An aspartate, perched on a loop just ahead of a helix, offered a negative charge at one edge of a binding site otherwise rich in alanine, proline and leucine. The site belonged to the target, tRNA threonylcarbamoyladenosine biosynthesis protein TsaE from Burkholderiaceae, and the binder was a nanobody. All structures and binding effects here were predicted by computation, and none was measured.

Target sequence: MPAAPVASVEPLTPLSERVFELPDEAASLAFGERFANALRATRAGLHVHLLGDLGAGKTTLVRATLHALGHTGRVRSPTYTLVEPYRIVPREDDVNELEAPRVYDIYHFDLYRFADPAEWIEAGFREYFDGHALCLVEWPQKAGALIGAPDLSLSLDLAGEGRVLTARAYSARGKDCLDRC

Starting nanobody: QVQLVESGGGSVQAGGSLRLSCAASGSLSNFEYLAWFRQAPGKGREGVAVISEKKYYADAVKGRFTISQDNAKNTLYLQMNSLKPEDTAMYYCAAFNWDPDYTNYADIYNLIYWGQGTQVTVSS

Here is the predicted structure of the unmutated complex.
């Protein structure tokens, strides 16, 4: 007989869900651009889980998002290093007289090679999730429950030649971002 | 289902020791992972120690804290030595399993069993 939920932790329930059909790579790149714009408008850090099988397009989406945010270099999944940091300097049109300039820190994680979810504790990644950085996590299930709740999850599934992206928001911050996509 | 209750918290001067206990209403041996987390004021909840087939520690507590389990008493412990003011936090025990094929994260998170917490305060 299941007991009442364990105290001090509210059940994790999506605040909203949206489905995006991405029929080809161009649509996936366009979604990355919309996501980047939503992230800029949100102006807060975000913990994002990227879900999908190998080859589902997770890294392509990360690349599209980072390029749209202003990163000009190569983007690869950090399967060996586990995390790759990026720092985005605001564009001139993103700065106005009434607001301080904002440097945007982004951390791209790939946990595929984790052997045991408890390694999350020893890895010291907790400090990257500081409320100000964007954390994009591929294979978050490899850390199990220890990684913590995301603000937003993006699940990519193959659909013919394209993808279906299911986005679920789990916080007010995540919902605000998702609403802008 | 299991309920977890922490005890053993309190105030201590820097350099002192405390032993936290986490008593369970159901068998702790049914869980692959048992853990202690902590949350300092204004900060997020962070993992401190995990016990499974092996013991895992955050760098900040390695060598000072020891996680252990007594199945006969159905209790999880955290022995905390050489305490520092930075260790001041609410400490929580947790119990959970891991399935790497599970993709619905709401279900995963809702299967974590948390205690209510016990306060540890370390003064200079």

Numbering ran sequentially along each chain, without an antibody scheme. Every mutation was in the nanobody, and each mutant was compared with the parent sequence, the best design up to that point.

Tyr33Lys, Pro100Met and Tyr105Phe together ranked far lower than the parent sequence. In CDR1, Tyr33 had hydrogen-bonded to target Asp116 and packed against it and Pro117; lysine formed a salt bridge instead and kept the proline contact. In CDR3, Met100 reached target Gln141 and Lys142, while Phe105 settled against Leu12, His49 and the Ile147–Pro150 stretch. These gains left the drop unexplained.

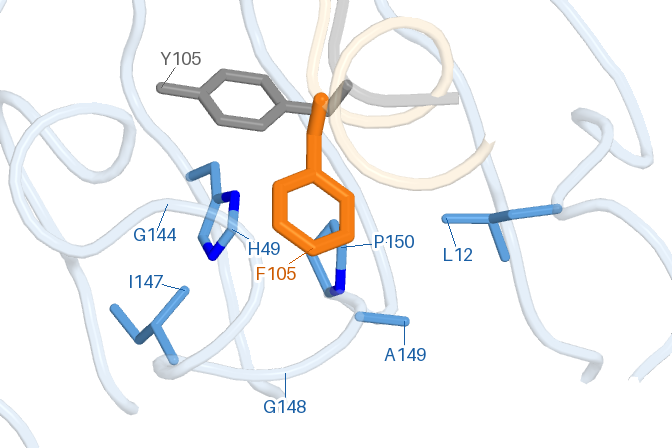
Tyr105Phe near target Leu12, His49 and Ile147–Pro150, with the old side chain gray, the new one orange and target residues blue. Throughout, dashed lines are the polar contacts of just the one model drawn; the text follows the consensus of the predictions, so the two can differ.

With Ser52Lys, Tyr56Phe and Asn110Ala, predicted affinity fell. Lys52 in CDR2 gained a salt bridge to target Asp116, but Phe56 lacked the hydroxyl that had bonded to that residue. Ala110 in CDR3 lost both packing on target Pro11 and a hydrogen bond to the Leu12 backbone. The losses may have outweighed the new charge pair.

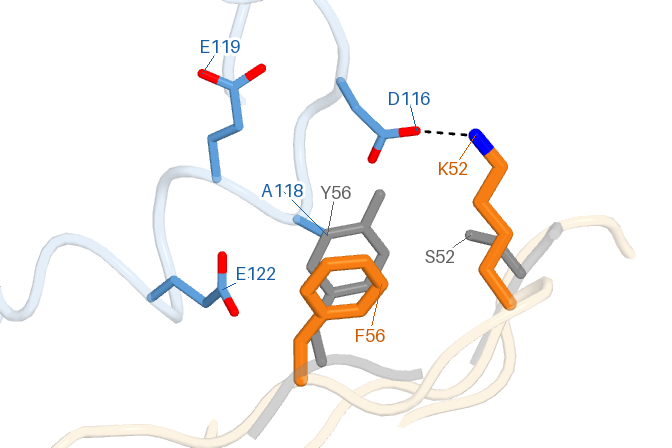
Tyr56Phe and Ser52Lys near target Asp116, Ala118 and Glu122.

Ser52Leu with Tyr109Leu was predicted to diminish binding sharply. Ser52 had grazed target Asp116, and Tyr109 in CDR3 had rested on target Leu12. The mutant could not be placed reliably, so neither mutation could be singled out.

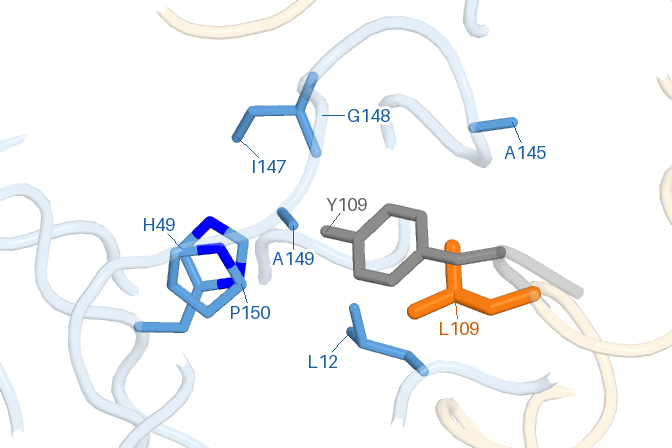
Tyr109Leu near target Leu12, His49 and Ile147–Pro150.

The predicted effect of Tyr109Asp alone was negative. Packing on target Leu12 vanished, as did the neighboring contacts of binder Asn110. A short, charged side chain probably made a poor partner for leucine.

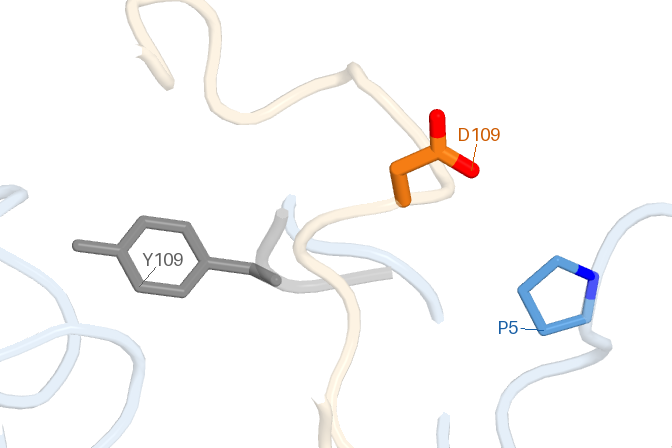
Tyr109Asp near target Pro5, with the old binder laid onto the new pose.

Combining Trp98Val, Pro100Tyr and Tyr113Phe in CDR3 gave a mutant that ranked far lower. Trp98 had spanned target Pro117 and Lys142 and hydrogen-bonded to the Gln141 backbone; valine kept only the proline contact. Tyr100 took up similar packing without that bond, and binder position 113 made no lasting contact either way.

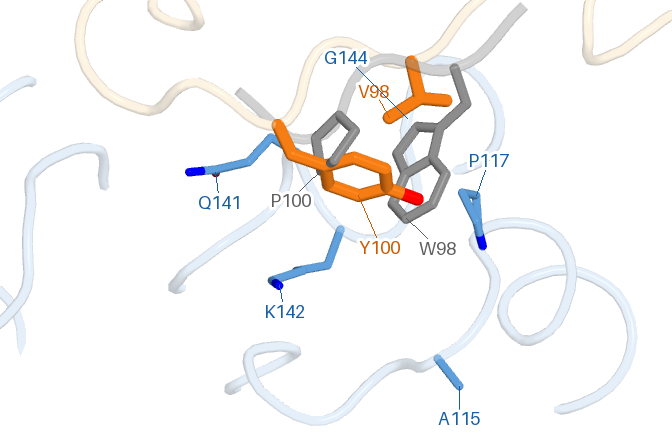
Trp98Val and Pro100Tyr near target Pro117, Gln141 and Lys142.

Tyr33Asn made predicted affinity fall steeply. Asparagine retained neither the hydrogen bond to target Asp116 nor the packing on Pro117, suggesting that this position needed enough reach and nonpolar surface to meet the target.

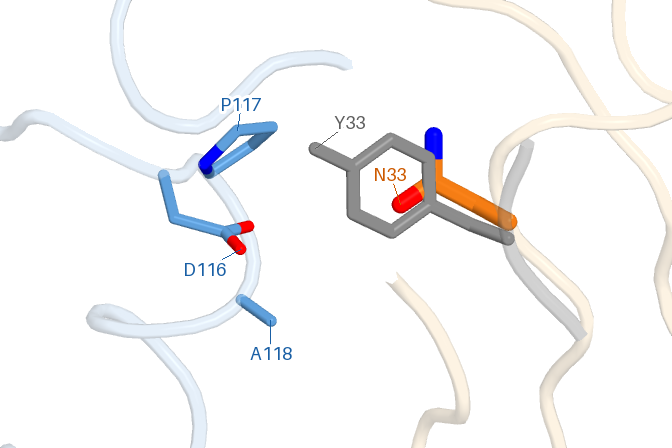
Tyr33Asn near target Asp116, Pro117 and Ala118.

Tyr105His left the ranking essentially unchanged. The tyrosine had only brushed target Leu12, His49 and Leu51, and histidine made no lasting contact. Binder Tyr109 picked up target His49 and Tyr170, perhaps compensating.

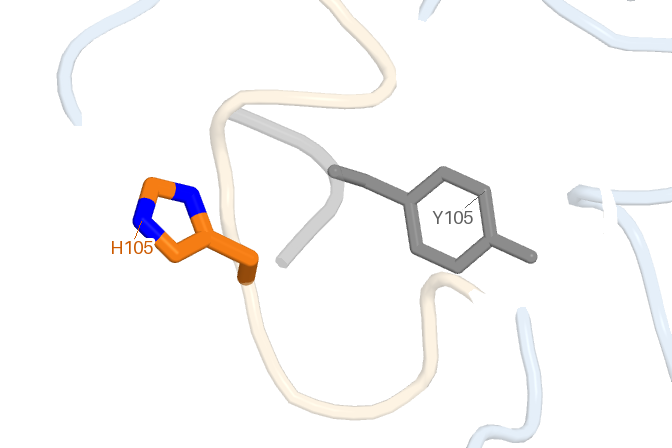
Tyr105His, with the old binder laid onto the new pose.

Tyr33Arg was predicted to diminish binding. Arginine formed a salt bridge with target Asp116 and still packed on Pro117, but binder Asn110 lost its hold on target Pro11 and Leu12. As with lysine here, pairing charges did not ensure a better design.

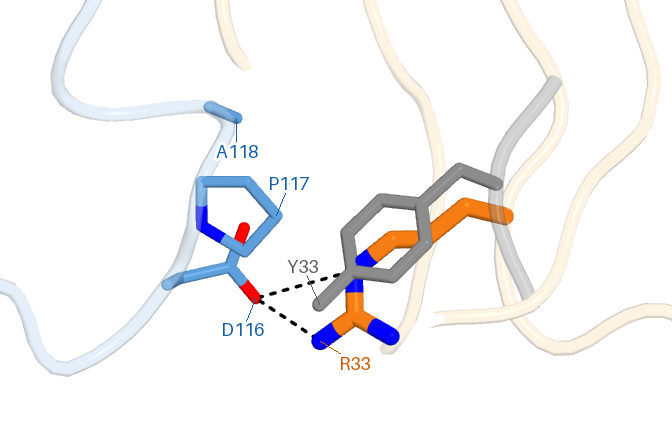
Tyr33Arg near target Asp116, Pro117 and Ala118.

For Trp98Asp, Tyr109Lys and Ile112Tyr, the predicted effect was strongly negative. The original CDR3 residues had packed on target Pro117 and Lys142, on Leu12 and on Ala145, respectively, and no trustworthy pose emerged without them. Replacing two aromatic rings with charges was a plausible cause.

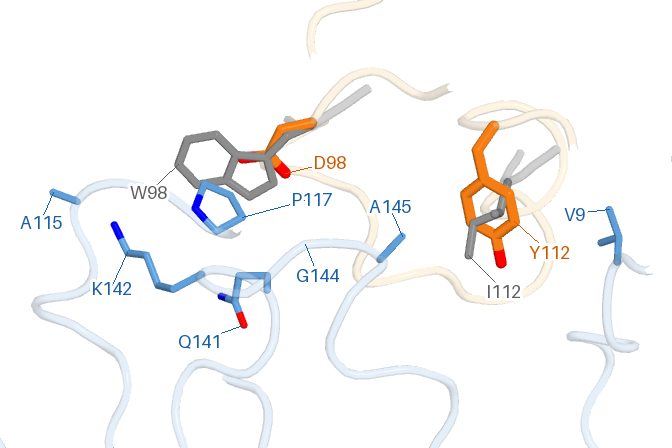
Trp98Asp and Ile112Tyr near target Pro117, Lys142 and Ala145.

Tyr33Phe with Glu53Lys ranked higher and became the parent sequence. Phe33 kept its packing on target Pro117 but gave up the hydrogen bond to Asp116, which binder Ser52 now supplied. Lys53 in CDR2 only skimmed target Ala115 and Asp116, though replacing an acid near the aspartate may have eased repulsion. Neither mutation was tested alone.

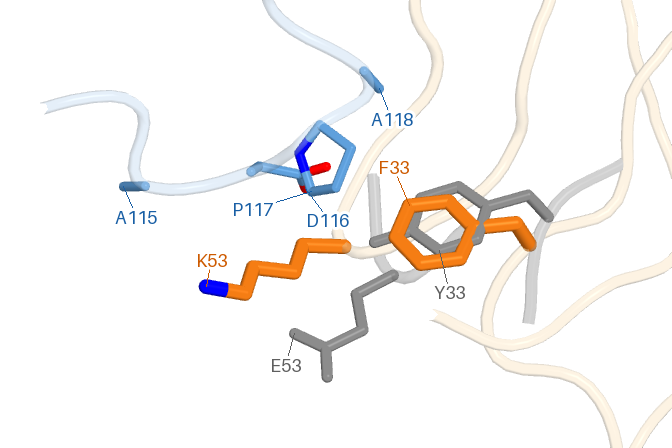
Tyr33Phe and Glu53Lys near target Ala115, Asp116 and Pro117.

Predicted affinity fell sharply with Tyr57Lys, Trp98Leu and Pro100Gln. Leu98, like valine earlier, held only target Pro117, while Lys57 in CDR2 and Gln100 lost the light contacts of their predecessors. The nanobody shifted, breaking its Tyr56 bond to target Asp116 and bringing its Arg38 near the like-charged target Arg126.

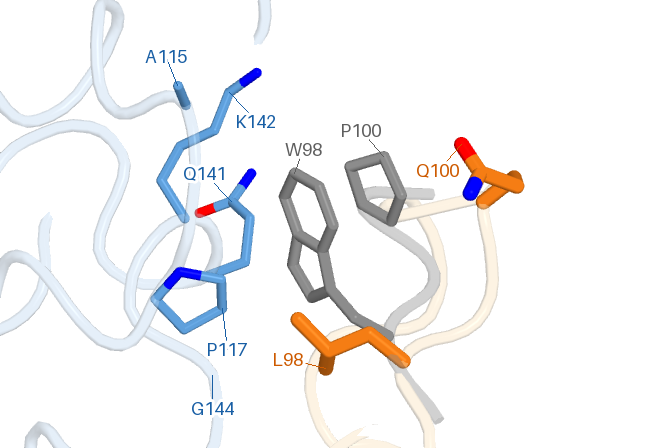
Trp98Leu and Pro100Gln near target Pro117, Gln141 and Lys142.

Thr103Val, in CDR3, ranked lower. Threonine had packed on target Gln141, whereas the similarly sized valine made no persistent contact, hinting that a hydroxyl suited this polar neighbor better.

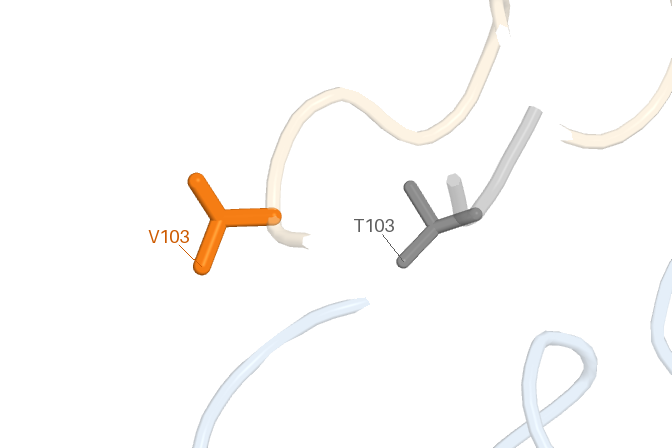
Thr103Val, with the old binder laid onto the new pose.

Lys53Arg and Ile112Phe were predicted to diminish binding greatly. Arg53 drifted from target Ala115 and Asp116. Phe112 still touched target Ala145, but the pose moved, and binder Phe96 and Tyr105 lost that alanine. The bulky ring may have crowded a shared surface.

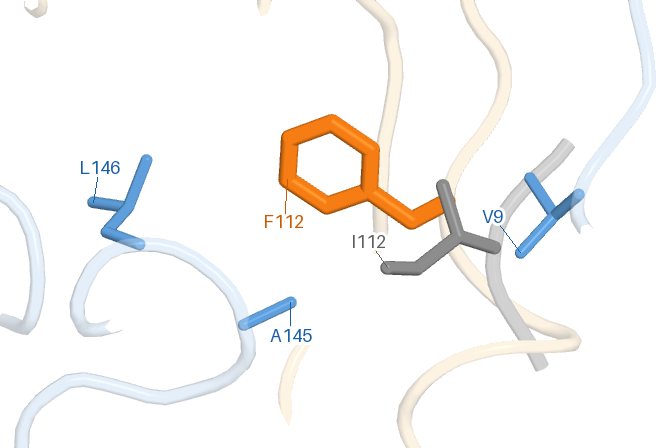
Ile112Phe near target Val9, Ala145 and Leu146.

The predicted effect of Phe33Leu, Ala106Glu and Tyr109Phe was positive, and all three were carried forward. Leu33 preserved the packing on target Pro117. Glu106 in CDR3 kept alanine's contacts with target Leu12 and Tyr170 and added a hydrogen bond to the latter. In a shifted pose, Phe109 extended from target Leu12 onto Ala145 and Ile147–Pro150, a nonpolar patch that plausibly suited a ring without a hydroxyl. Binder Tyr105 left that alanine for target His49 and Leu51. The credit could not be divided among the mutations.

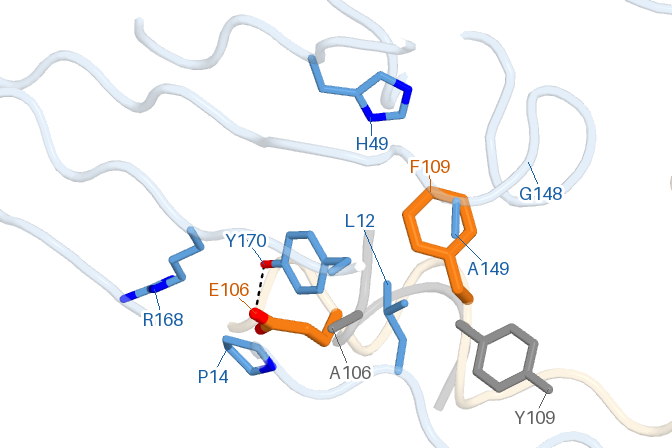
Tyr109Phe and Ala106Glu near target Leu12, Ala149, Arg168 and Tyr170.

Ile108Pro, in CDR3, ranked far lower. Isoleucine's packing on target Gln141 and Gly144 disappeared, the pose changed, and binder Tyr102 and Tyr105 lost contacts too. Proline's constrained backbone may have reshaped the loop.

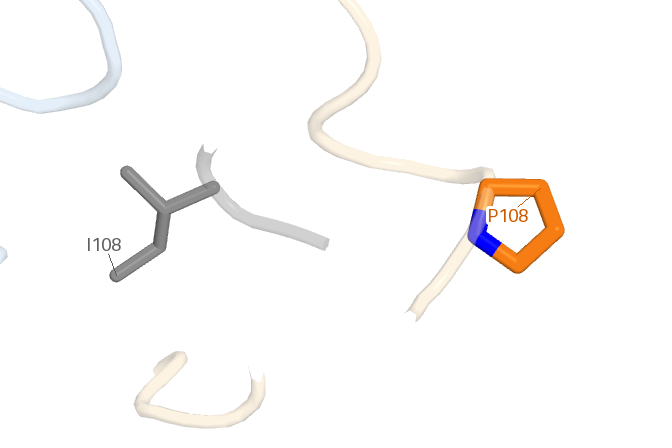
Ile108Pro, with the old binder laid onto the new pose.

Phe96Gly and Phe109Val brought a large fall in predicted affinity. Glycine left nothing to cover target Ala145 and Leu146, while Val109 traded the broad nonpolar patch for target Pro11 alone. The nanobody shifted, presumably for want of these two CDR3 anchors.

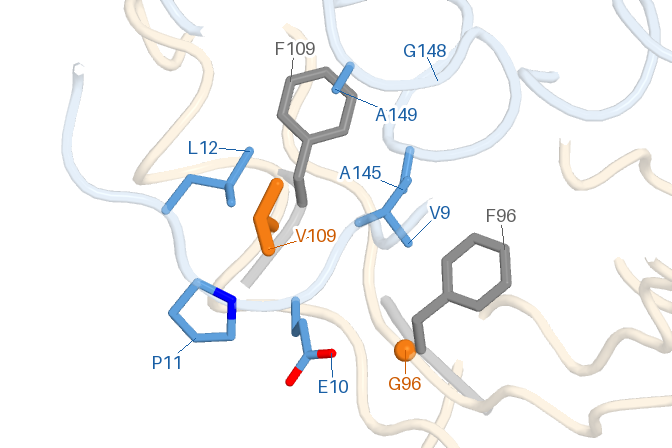
Phe109Val and Phe96Gly near target Pro11, Leu12 and Ala145.

Ile112Val was predicted to boost binding and joined the parent sequence. Valine only grazed target Ala145, where isoleucine had packed, so added contact did not explain the gain. A smaller side chain may have let its neighbors settle, consistent with the poor showing of mutants bearing tyrosine or phenylalanine here.

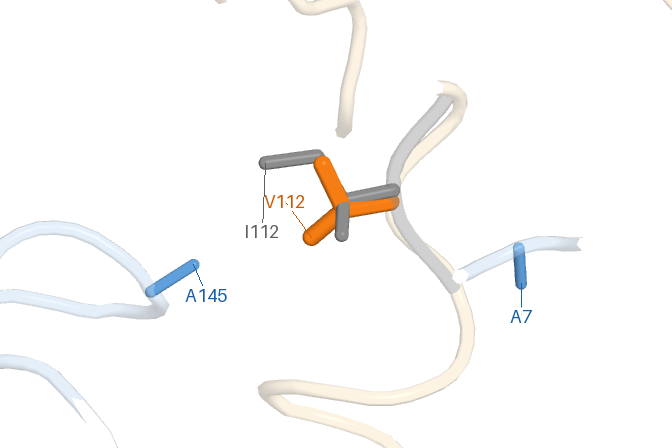
Ile112Val near target Ala7 and Ala145.

Tyr57Thr, Asn110Asp and Tyr113Phe ranked far lower. Asp110 kept target Pro11 and the Leu12 backbone bond but lost packing on that leucine. Thr57 stayed marginal near target Ile121, and Phe113 merely brushed target Ser8 and Val9. Binder Tyr56, Tyr102 and Tyr105 each shed a contact, but no single change clearly explained so large a drop.

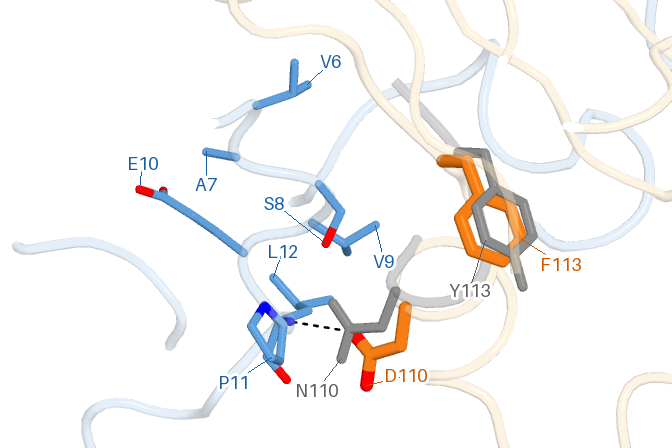
Asn110Asp and Tyr113Phe near target Ser8, Val9, Pro11 and Leu12.

The best design overall carried Tyr33Leu, Glu53Lys, Ala106Glu, Tyr109Phe and Ile112Val. It ranked far higher than the start, with a confidently predicted interface.

Final nanobody: QVQLVESGGGSVQAGGSLRLSCAASGSLSNFELLAWFRQAPGKGREGVAVISKKKYYADAVKGRFTISQDNAKNTLYLQMNSLKPEDTAMYYCAAFNWDPDYTNYEDIFNLVYWGQGTQVTVSS

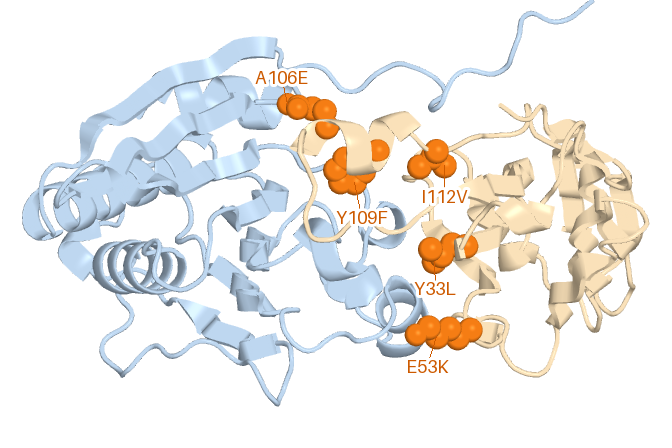
The whole final complex, with the target pale blue, the binder pale orange and side chains that differ from the start as orange spheres.

The predictions favored a binder with aromatic anchors in CDR3: Phe96 on target Ala145 and Leu146, Trp98 bridging Pro117 and Lys142 while bonding to the backbone, and Phe109 covering Leu12 and Ile147–Pro150. Target Asp116 was served by the neutral hydroxyls of binder Ser52 and Tyr56, with leucine or phenylalanine at binder position 33 against the adjacent proline. In the final model, salt bridges joined binder Glu106 to target Arg168 and binder Glu46 to target Arg126, while binder Tyr105 bonded to target His49 and binder Asn110 to the target's Leu12 backbone. The predictions also favored keeping binder Thr103 and Ile108, with a compact valine at 112. They argued against shrinking the aromatic anchors, putting charge at 33 or 109, placing proline at 108, or adding bulk at 112, although several of these lessons rested on mutations made in combination.